# A nanobody against the phenylalanine loop of 3-methyladenine DNA glycosylase

The landmark of this site is a phenylalanine on a target loop, where several side chains of the nanobody's CDR2 gather around it. The target is 3-methyladenine DNA glycosylase from Pseudomonadota, a DNA repair enzyme. All structures and binding outcomes here are computed predictions, and none has been measured.

Target sequence: MALRSFTDIITETAALKGGMDAINARLITPKTPDEIRKIPSDRWLSAMTMCVFQAGFSWKVIENKWPNFETAYDGFDIGRWSMMHDEDIDRLMATDGLVAHAPKIRSVGPNAHFLCQIEEDHGTVGAWFADWQIADYCDNLRIVQKGGSRLGGKTGQMFLRRMGVDTLVFSNDVIKALGREGVVSKMPSSGKDFTSVQDAINQWHGETGRPLTQISQILALSVG

Starting nanobody: QLQLQESGPGLVKPSETLSLTCTVSGGPVLSEYVFVGWIRQPPGKGLEWIGDIYSEGITVYNPSLENRVTISVDTSKNQFSLKLSSVTAADTAVYYCARAEQNDEGRIRSEVRGQGTLVTVSS

Predicted structure:
Amino acid sequence: MALRSFTDIITETAALKGGMDAINARLITPKTPDEIRKIPSDRWLSAMTMCVFQAGFSWKVIENKWPNFETAYDGFDIGRWSMMHDEDIDRLMATDGLVAHAPKIRSVGPNAHFLCQIEEDHGTVGAWFADWQIADYCDNLRIVQKGGSRLGGKTGQMFLRRMGVDTLVFSNDVIKALGREGVVSKMPSSGKDFTSVQDAINQWHGETGRPLTQISQILALSVG
Amino acid sequence: QLQLQESGPGLVKPSETLSLTCTVSGGPVLSEYVFVGWIRQPPGKGLEWIGDIYSEGITVYNPSLENRVTISVDTSKNQFSLKLSSVTAADTAVYYCARAEQNDEGRIRSEVRGQGTLVTVSS
């Protein structure tokens, strides 16, 4: 059961989408490790929170309200919010200009705590994310999804993508493409699922030298 | 195939509550990227957005209507509903339910609308 080469997938996708120039125009380059390393911890919590609030809701509404969130969360200091308590939740639920959704508001405490643990273990939050390797992607994704609050499913992956981390996002189109290739037929959830995905992306990266972000985009284009 | 069907009374008396239900078949009423809502078209006028409800139970309403409108979902029946209180003749319109999917970039990928139902507000 040989995995189809990514070169063949690219060739098929190019035929479908009007050539390689059309594909290349849509591809995103992830941030370099140096760029990621420099991102302050408060920006990681801010982006994480934005993705939590956008999940299952209007992204535009959240974008428009984001200055209010920055003010209400005092710039998203991870130390401050790792000590989040009930009075903070009550105040934020009552704050005009936010979205009054208690579980999403509450998620900021555990997420700040998760980032504080990364900082303690790795020196800075950015240092951990900057050191991610493609060969460890699925393991690292699972750490984020398990260690945070409301970062399961696509939310954690979208957070990583928005921060410029090299990512594969399990969109409906990517899952469909992975099913076509015999890797997984649904959102990966088991250790076996993640092993299958990791083996595929290792091979495809090895064949092409492409970042995981572009492998993800090309997979989506190959079915859409 | 995905289909939406409005149901409810076609005639409502002034000051009462307009109540409509939309039944979704061929897909879930809500999911992480799927939301539903209501729009209306008064006679001889353009479409007017009423409001949307999202999977987390969060609603967004047209500011001109928000004091009178409630949108709710019953996932067990795969239905969602509109209640508009204190109606007047100005609320006479064709009411449509709609279901849309937002992609991973926050853009609308697809939208399906019901056939519409005329609700007349008259004594």

Numbering runs sequentially along each chain and follows no antibody scheme. At the start, binder Y54, I58 and V60 surround that phenylalanine, target F57, while binder E56 engages target H101 and R150. From CDR1, Y33 lies against target K154, and from CDR3, Q102 hydrogen-bonds to the F57 backbone. Each variant is built on and compared with the best design so far, the incumbent.

## CDR2 at target F57 and H101

I58→L changes a binder residue that rests against target F57, V99 and H101. The result is a large predicted gain, and this variant becomes the incumbent. Leucine keeps the same neighbours, while binder Y33 adds a hydrogen bond to target K154 and binder V60 reaches target V61. Moving the side chain's branch away from the backbone probably lets the whole loop settle better.

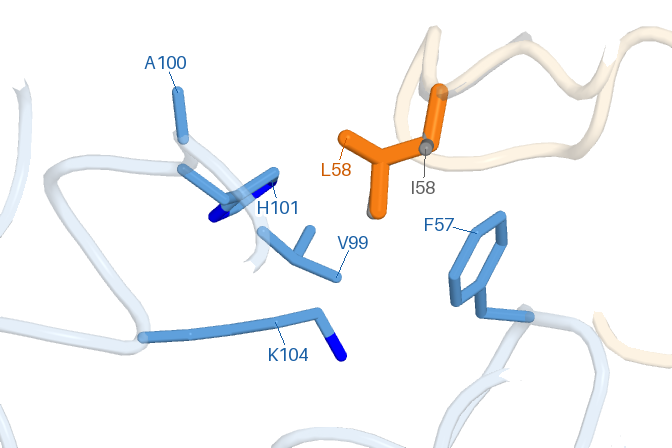
Binder I58→L, with the old side chain gray, the new one orange, and target residues including F57, V99 and H101 blue. These views use one predicted model apiece and draw its polar contacts as dashes; the text follows the consensus of the predictions, so the two can differ.

E56→H replaces the binder glutamate that hydrogen-bonds to target H101, lies against H101 and K104, and forms a salt bridge with R150. A large predicted loss follows. The variant has no reliable placement on the target, so its contacts cannot be read. A mostly neutral histidine is likely a poor substitute for a carboxylate beside this basic patch.

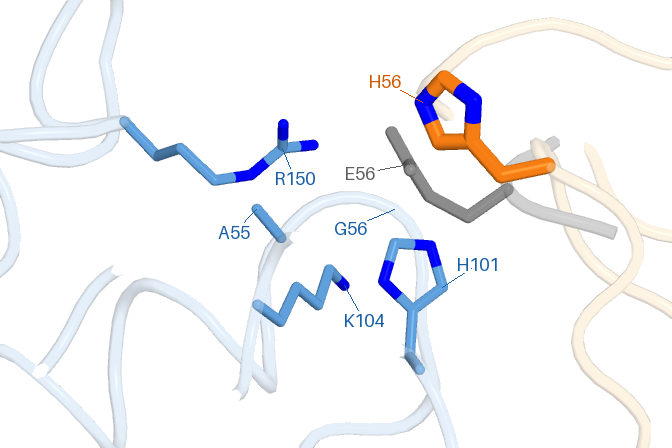
Binder E56→H beside target H101, K104 and R150.

## The flanks of CDR2 and the CDR3 loop

V60→Y + D104→E alters both loops: binder V60 touches target F57 and V61, while binder D104 contacts target S171 and is salt-bridged to K154. The pair gives a predicted loss and is dropped. Y60 keeps the valine's partners, E104 meets target M158 and S171 without the salt bridge, and binder Y33 loses its hydrogen bond to K154. Either the added bulk or the lost polar contacts could be responsible.

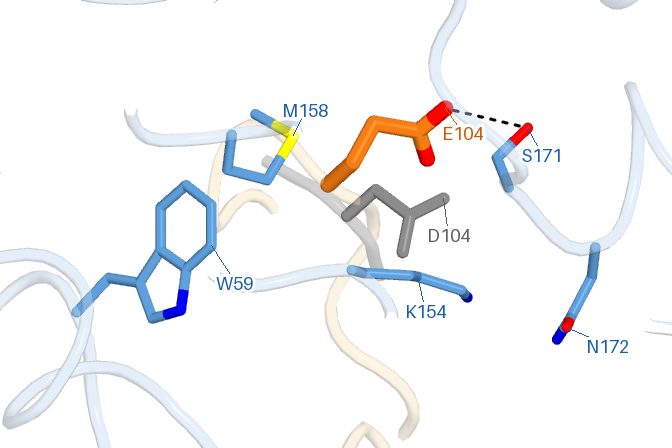
Binder D104→E, from V60→Y + D104→E, near target K154, M158 and S171.

S55→L + D104→E combines the same change at the K154 salt bridge with one at binder S55, which only grazes target G56. This brings a predicted gain, and both mutations pass into the incumbent. L55 still just brushes G56. E104 keeps the salt bridge and the S171 contact and adds a hydrogen bond to the backbone of target N172, although binder Y33 and Q102 lose hydrogen bonds to target K154 and the W59 backbone, respectively. Glutamate's longer reach may help, but neither mutation can be credited alone.

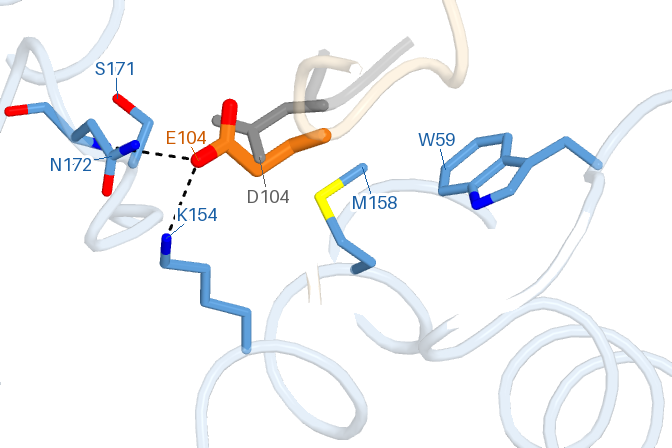
Binder D104→E, from S55→L + D104→E, near target K154, S171 and N172.

G106→W puts an indole on a CDR3 glycine that is in marginal contact with target W59. The predicted loss is large. The tryptophan reaches a different patch, target R26, Q217 and L221, and binder Q102 and E104 pick up contacts with W59. These added contacts do not explain the result; the loop may depend on glycine's small size or backbone freedom.

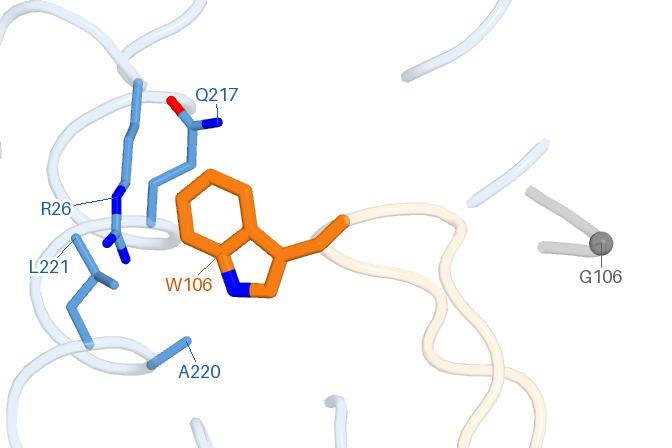
Binder G106→W with target R26, Q217 and L221, the old binder laid onto the new pose.

L58→Y + E104→Y replaces the binder leucine lying against target F57 and H101, and the glutamate that engages target K154, S171 and N172. Together they produce a large predicted loss. No dependable binding geometry emerges. Crowding beside F57 and removal of the salt bridge are both plausible causes, and this variant cannot separate them.

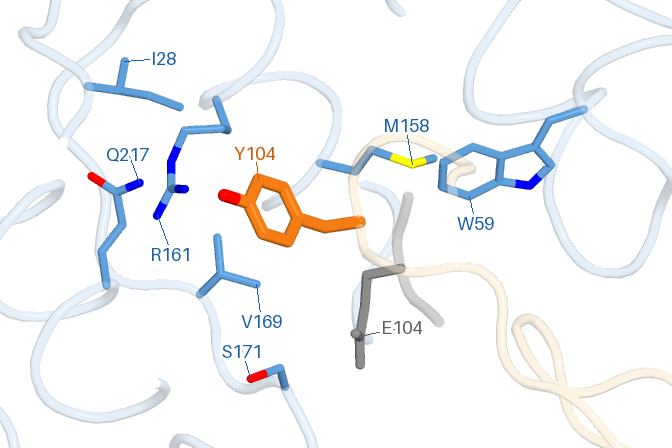
Binder E104→Y among target residues including W59, M158, R161 and S171.

## The CDR2 side chains around target F57

V60→T swaps a methyl for a hydroxyl on the binder valine that contacts target F57 and V61. It comes out as a predicted loss. Threonine holds on to F57 but gives up V61. Since the two side chains are so similar in shape, the likely cost is polarity in a hydrophobic contact.

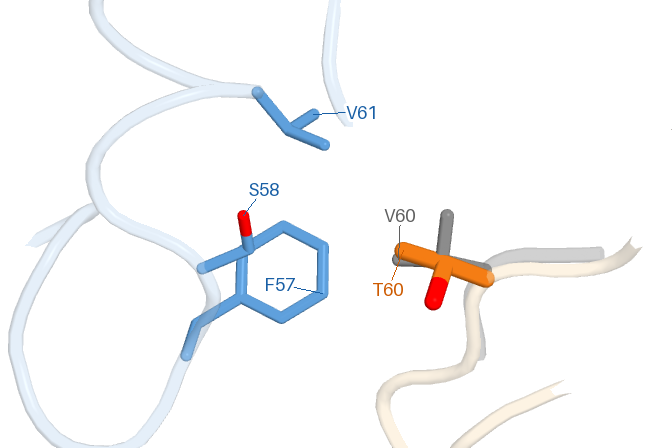
Binder V60→T beside target F57, S58 and V61.

In Y54→V + E105→V, the binder tyrosine being replaced lies along target G56, F57 and S58, while the glutamate only skims target W59. The outcome is a large predicted loss, with no trustworthy model of the complex. The tyrosine's broader contact makes it the likelier cause, though a double mutation cannot establish that.

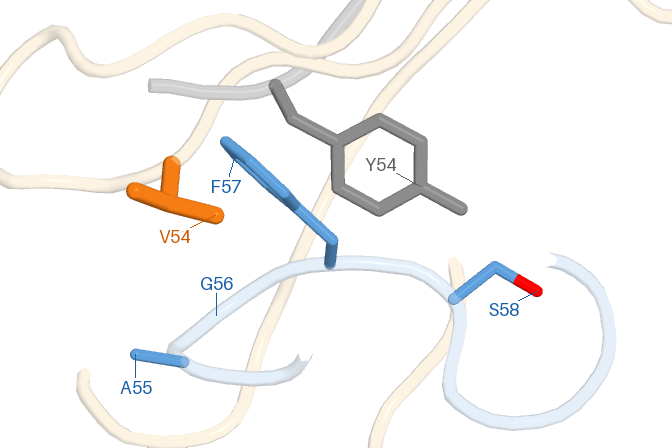
Binder Y54→V beside target A55, G56, F57 and S58.

L58→S puts a small polar residue where the binder leucine meets target F57 and H101. This too is a large predicted loss. Serine touches only F57, and the nanobody shifts: its Y54, E56 and V60 lose their packing against target G56, H101 and F57, respectively. New contacts from binder E32 to target G56, and from binder Y33 to target W59 and T155, evidently do not compensate. Leucine's nonpolar bulk seems to keep its neighbours in register.

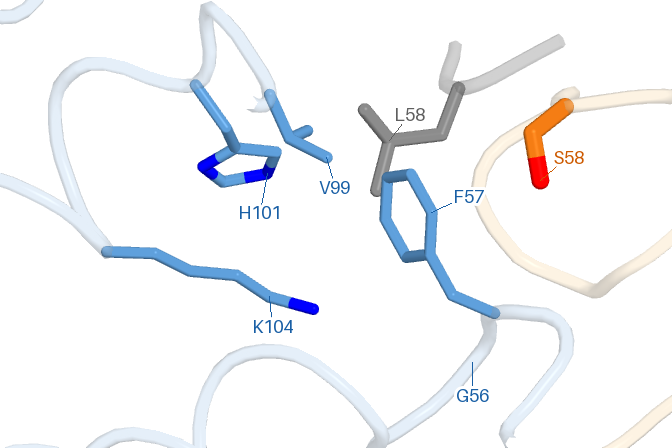
Binder L58→S with target F57, V99 and H101.

Y54→V on its own takes the binder's aromatic ring away from target G56, F57 and S58. That is enough for a large predicted loss, and the complex again has no settled arrangement. A short, branched valine probably cannot cover this stretch of loop as a flat ring does. The effect of E105→V remains unknown.

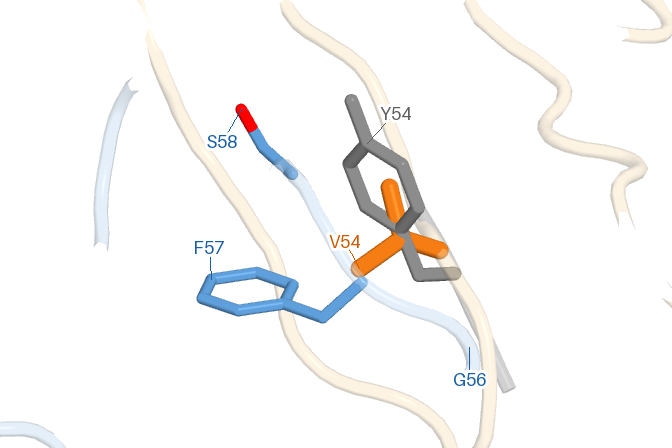
Binder Y54→V with target G56, F57 and S58, the variant laid onto the earlier design's pose.

## Around target K154 and G56

Y33→Q + T59→M changes the CDR1 tyrosine that leans on target K154 and a CDR2 threonine at the fringe of target F57. Predicted binding is essentially unchanged, so the incumbent stays. Q33 hydrogen-bonds to target K154 and N172, M59 remains peripheral, and binder Q102 gains packing and a backbone hydrogen bond at target W59. Polar contacts may be making up for the lost ring.

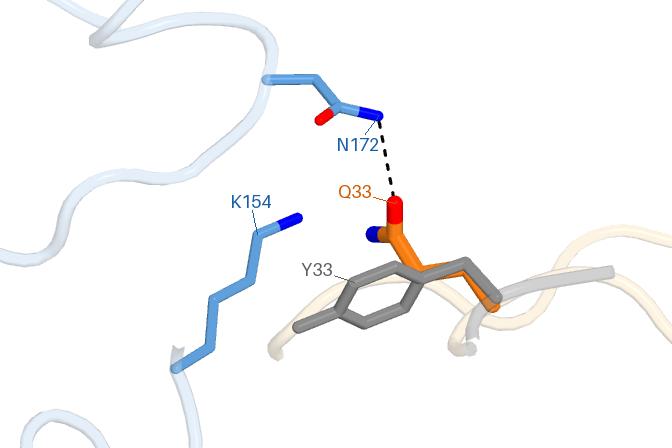
Binder Y33→Q with target K154 and N172.

L55→I moves the branch point of a binder side chain that makes only glancing contact with target G56. A predicted gain makes this the new incumbent. Isoleucine sits properly against G56, and binder E105 now rests on target W59. Because glycine has no side chain, bulk close to the binder's backbone may be better placed to meet it.

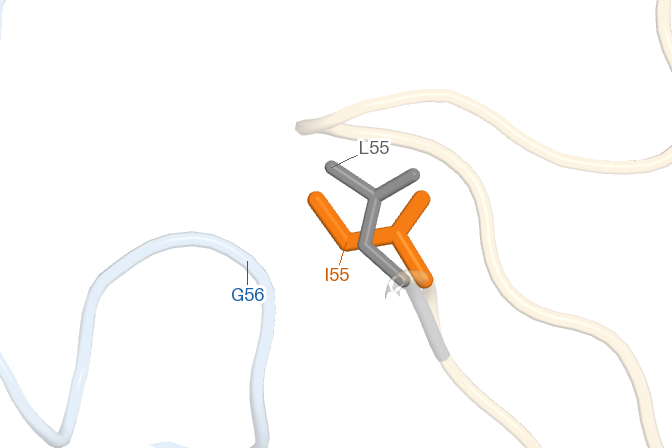
Binder L55→I beside target G56.

E104→W replaces a binder glutamate that, in this incumbent, lies against target K154, M158 and S171. There is neither a clear predicted gain nor a loss, and E104 is kept. Tryptophan retains those partners, adds target Q157 and V169, and hydrogen-bonds to K154 through its backbone, while binder E105 comes off target W59. The wider footprint may simply balance what is given up.

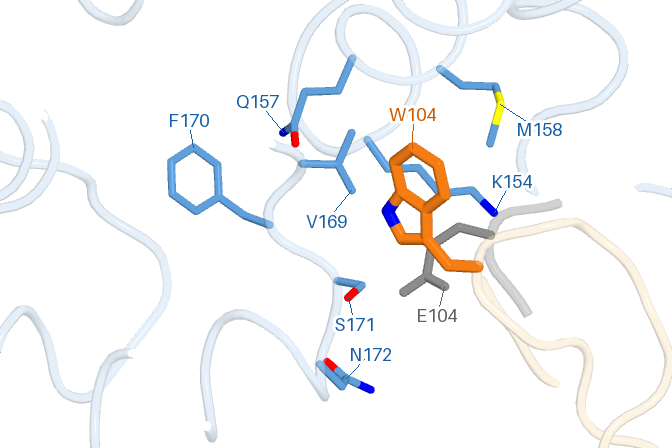
Binder E104→W among target K154, Q157, M158, V169 and S171.

Y54→V is now made next to I55, again removing the binder ring that spans target G56, F57 and S58. Once more the predicted loss is large, and the nanobody cannot be placed with confidence. Closer packing at position 55 apparently does not replace what the tyrosine provides.

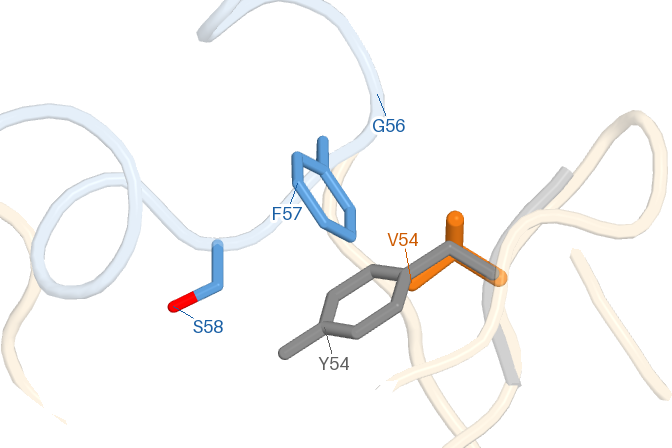
Binder Y54→V near target G56, F57 and S58, with the variant overlaid on the earlier design's pose.

## Charged residues of CDR1 and CDR3

E32→F + R109→H changes binder E32, which lightly touches target G56 and T155, and binder R109, which forms a salt bridge with target D173. The variant shows a predicted loss. F32 settles against target A55 and G56, but H109 finds no lasting partner. Binder Y33 regains its hydrogen bond to target K154, and binder E105 leaves target W59. The broken salt bridge is a reasonable suspect, although the phenylalanine could also contribute.

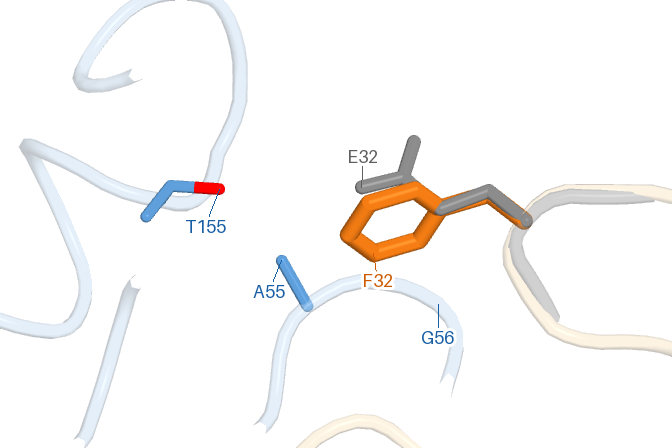
Binder E32→F near target A55, G56 and T155.

E105→D shortens the binder glutamate that rests on target W59 while keeping its charge. The prediction is about level, and the incumbent is retained. Aspartate scarcely reaches W59, which suggests that this particular contact contributes little.

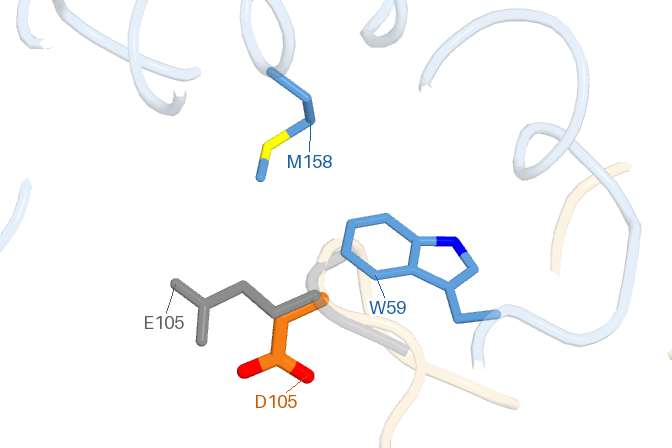
Binder E105→D near target W59 and M158.

## Between target F57 and H101

L58→Y, this time alone, puts an aromatic ring where the binder leucine contacts target F57 and H101. It gives a large predicted loss and no credible docking arrangement. Tyrosine is probably too long and rigid for a space that suits leucine. This mutation could account for the earlier L58→Y + E104→Y result, which therefore says little about tyrosine at 104.

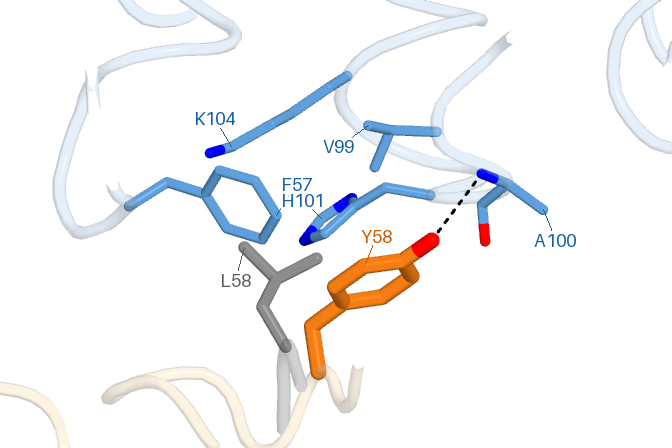
Binder L58→Y with target F57, V99, H101 and K104.

## The whole interface

The best design overall is the incumbent established by L55→I. Relative to the start it carries S55→I + I58→L + D104→E, a large predicted gain, and its interface is modelled with confidence.

Final nanobody: QLQLQESGPGLVKPSETLSLTCTVSGGPVLSEYVFVGWIRQPPGKGLEWIGDIYIEGLTVYNPSLENRVTISVDTSKNQFSLKLSSVTAADTAVYYCARAEQNEEGRIRSEVRGQGTLVTVSS

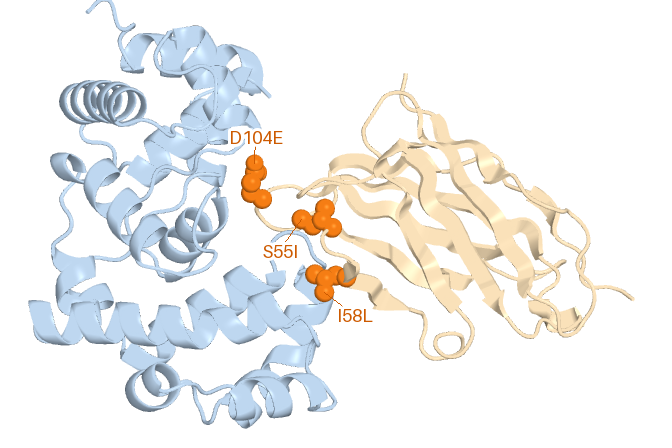
The final complex, with the target pale blue, the binder pale orange, and side chains that differ from the start as orange spheres.

The predictions favor a closely fitted CDR2 around target G56, F57 and H101. Binder position 58 does best with leucine, well ahead of isoleucine, serine or tyrosine. Position 54 favors its tyrosine over valine, position 55 prefers isoleucine to leucine against G56, and position 60 favors nonpolar valine over threonine against target F57 and V61. Beside this hydrophobic cluster, glutamate at binder 56 suits target H101 and R150 far better than histidine does.

Outside CDR2, the predictions allow more latitude. Binder position 104 accepts glutamate or tryptophan against target K154, M158 and S171, position 105 accepts either acid, and glutamine at 33 is tolerated, at least alongside M59. Arginine at binder 109 is worth keeping opposite target D173, though that evidence comes from a double mutation. The changes to avoid are tryptophan at binder 106, histidine in place of the acid at 56, and side chains around F57 that are much smaller, bulkier or more polar than those that fit. Extra contacts alone do not ensure a predicted gain, whereas a change of branching in CDR2 can bring one.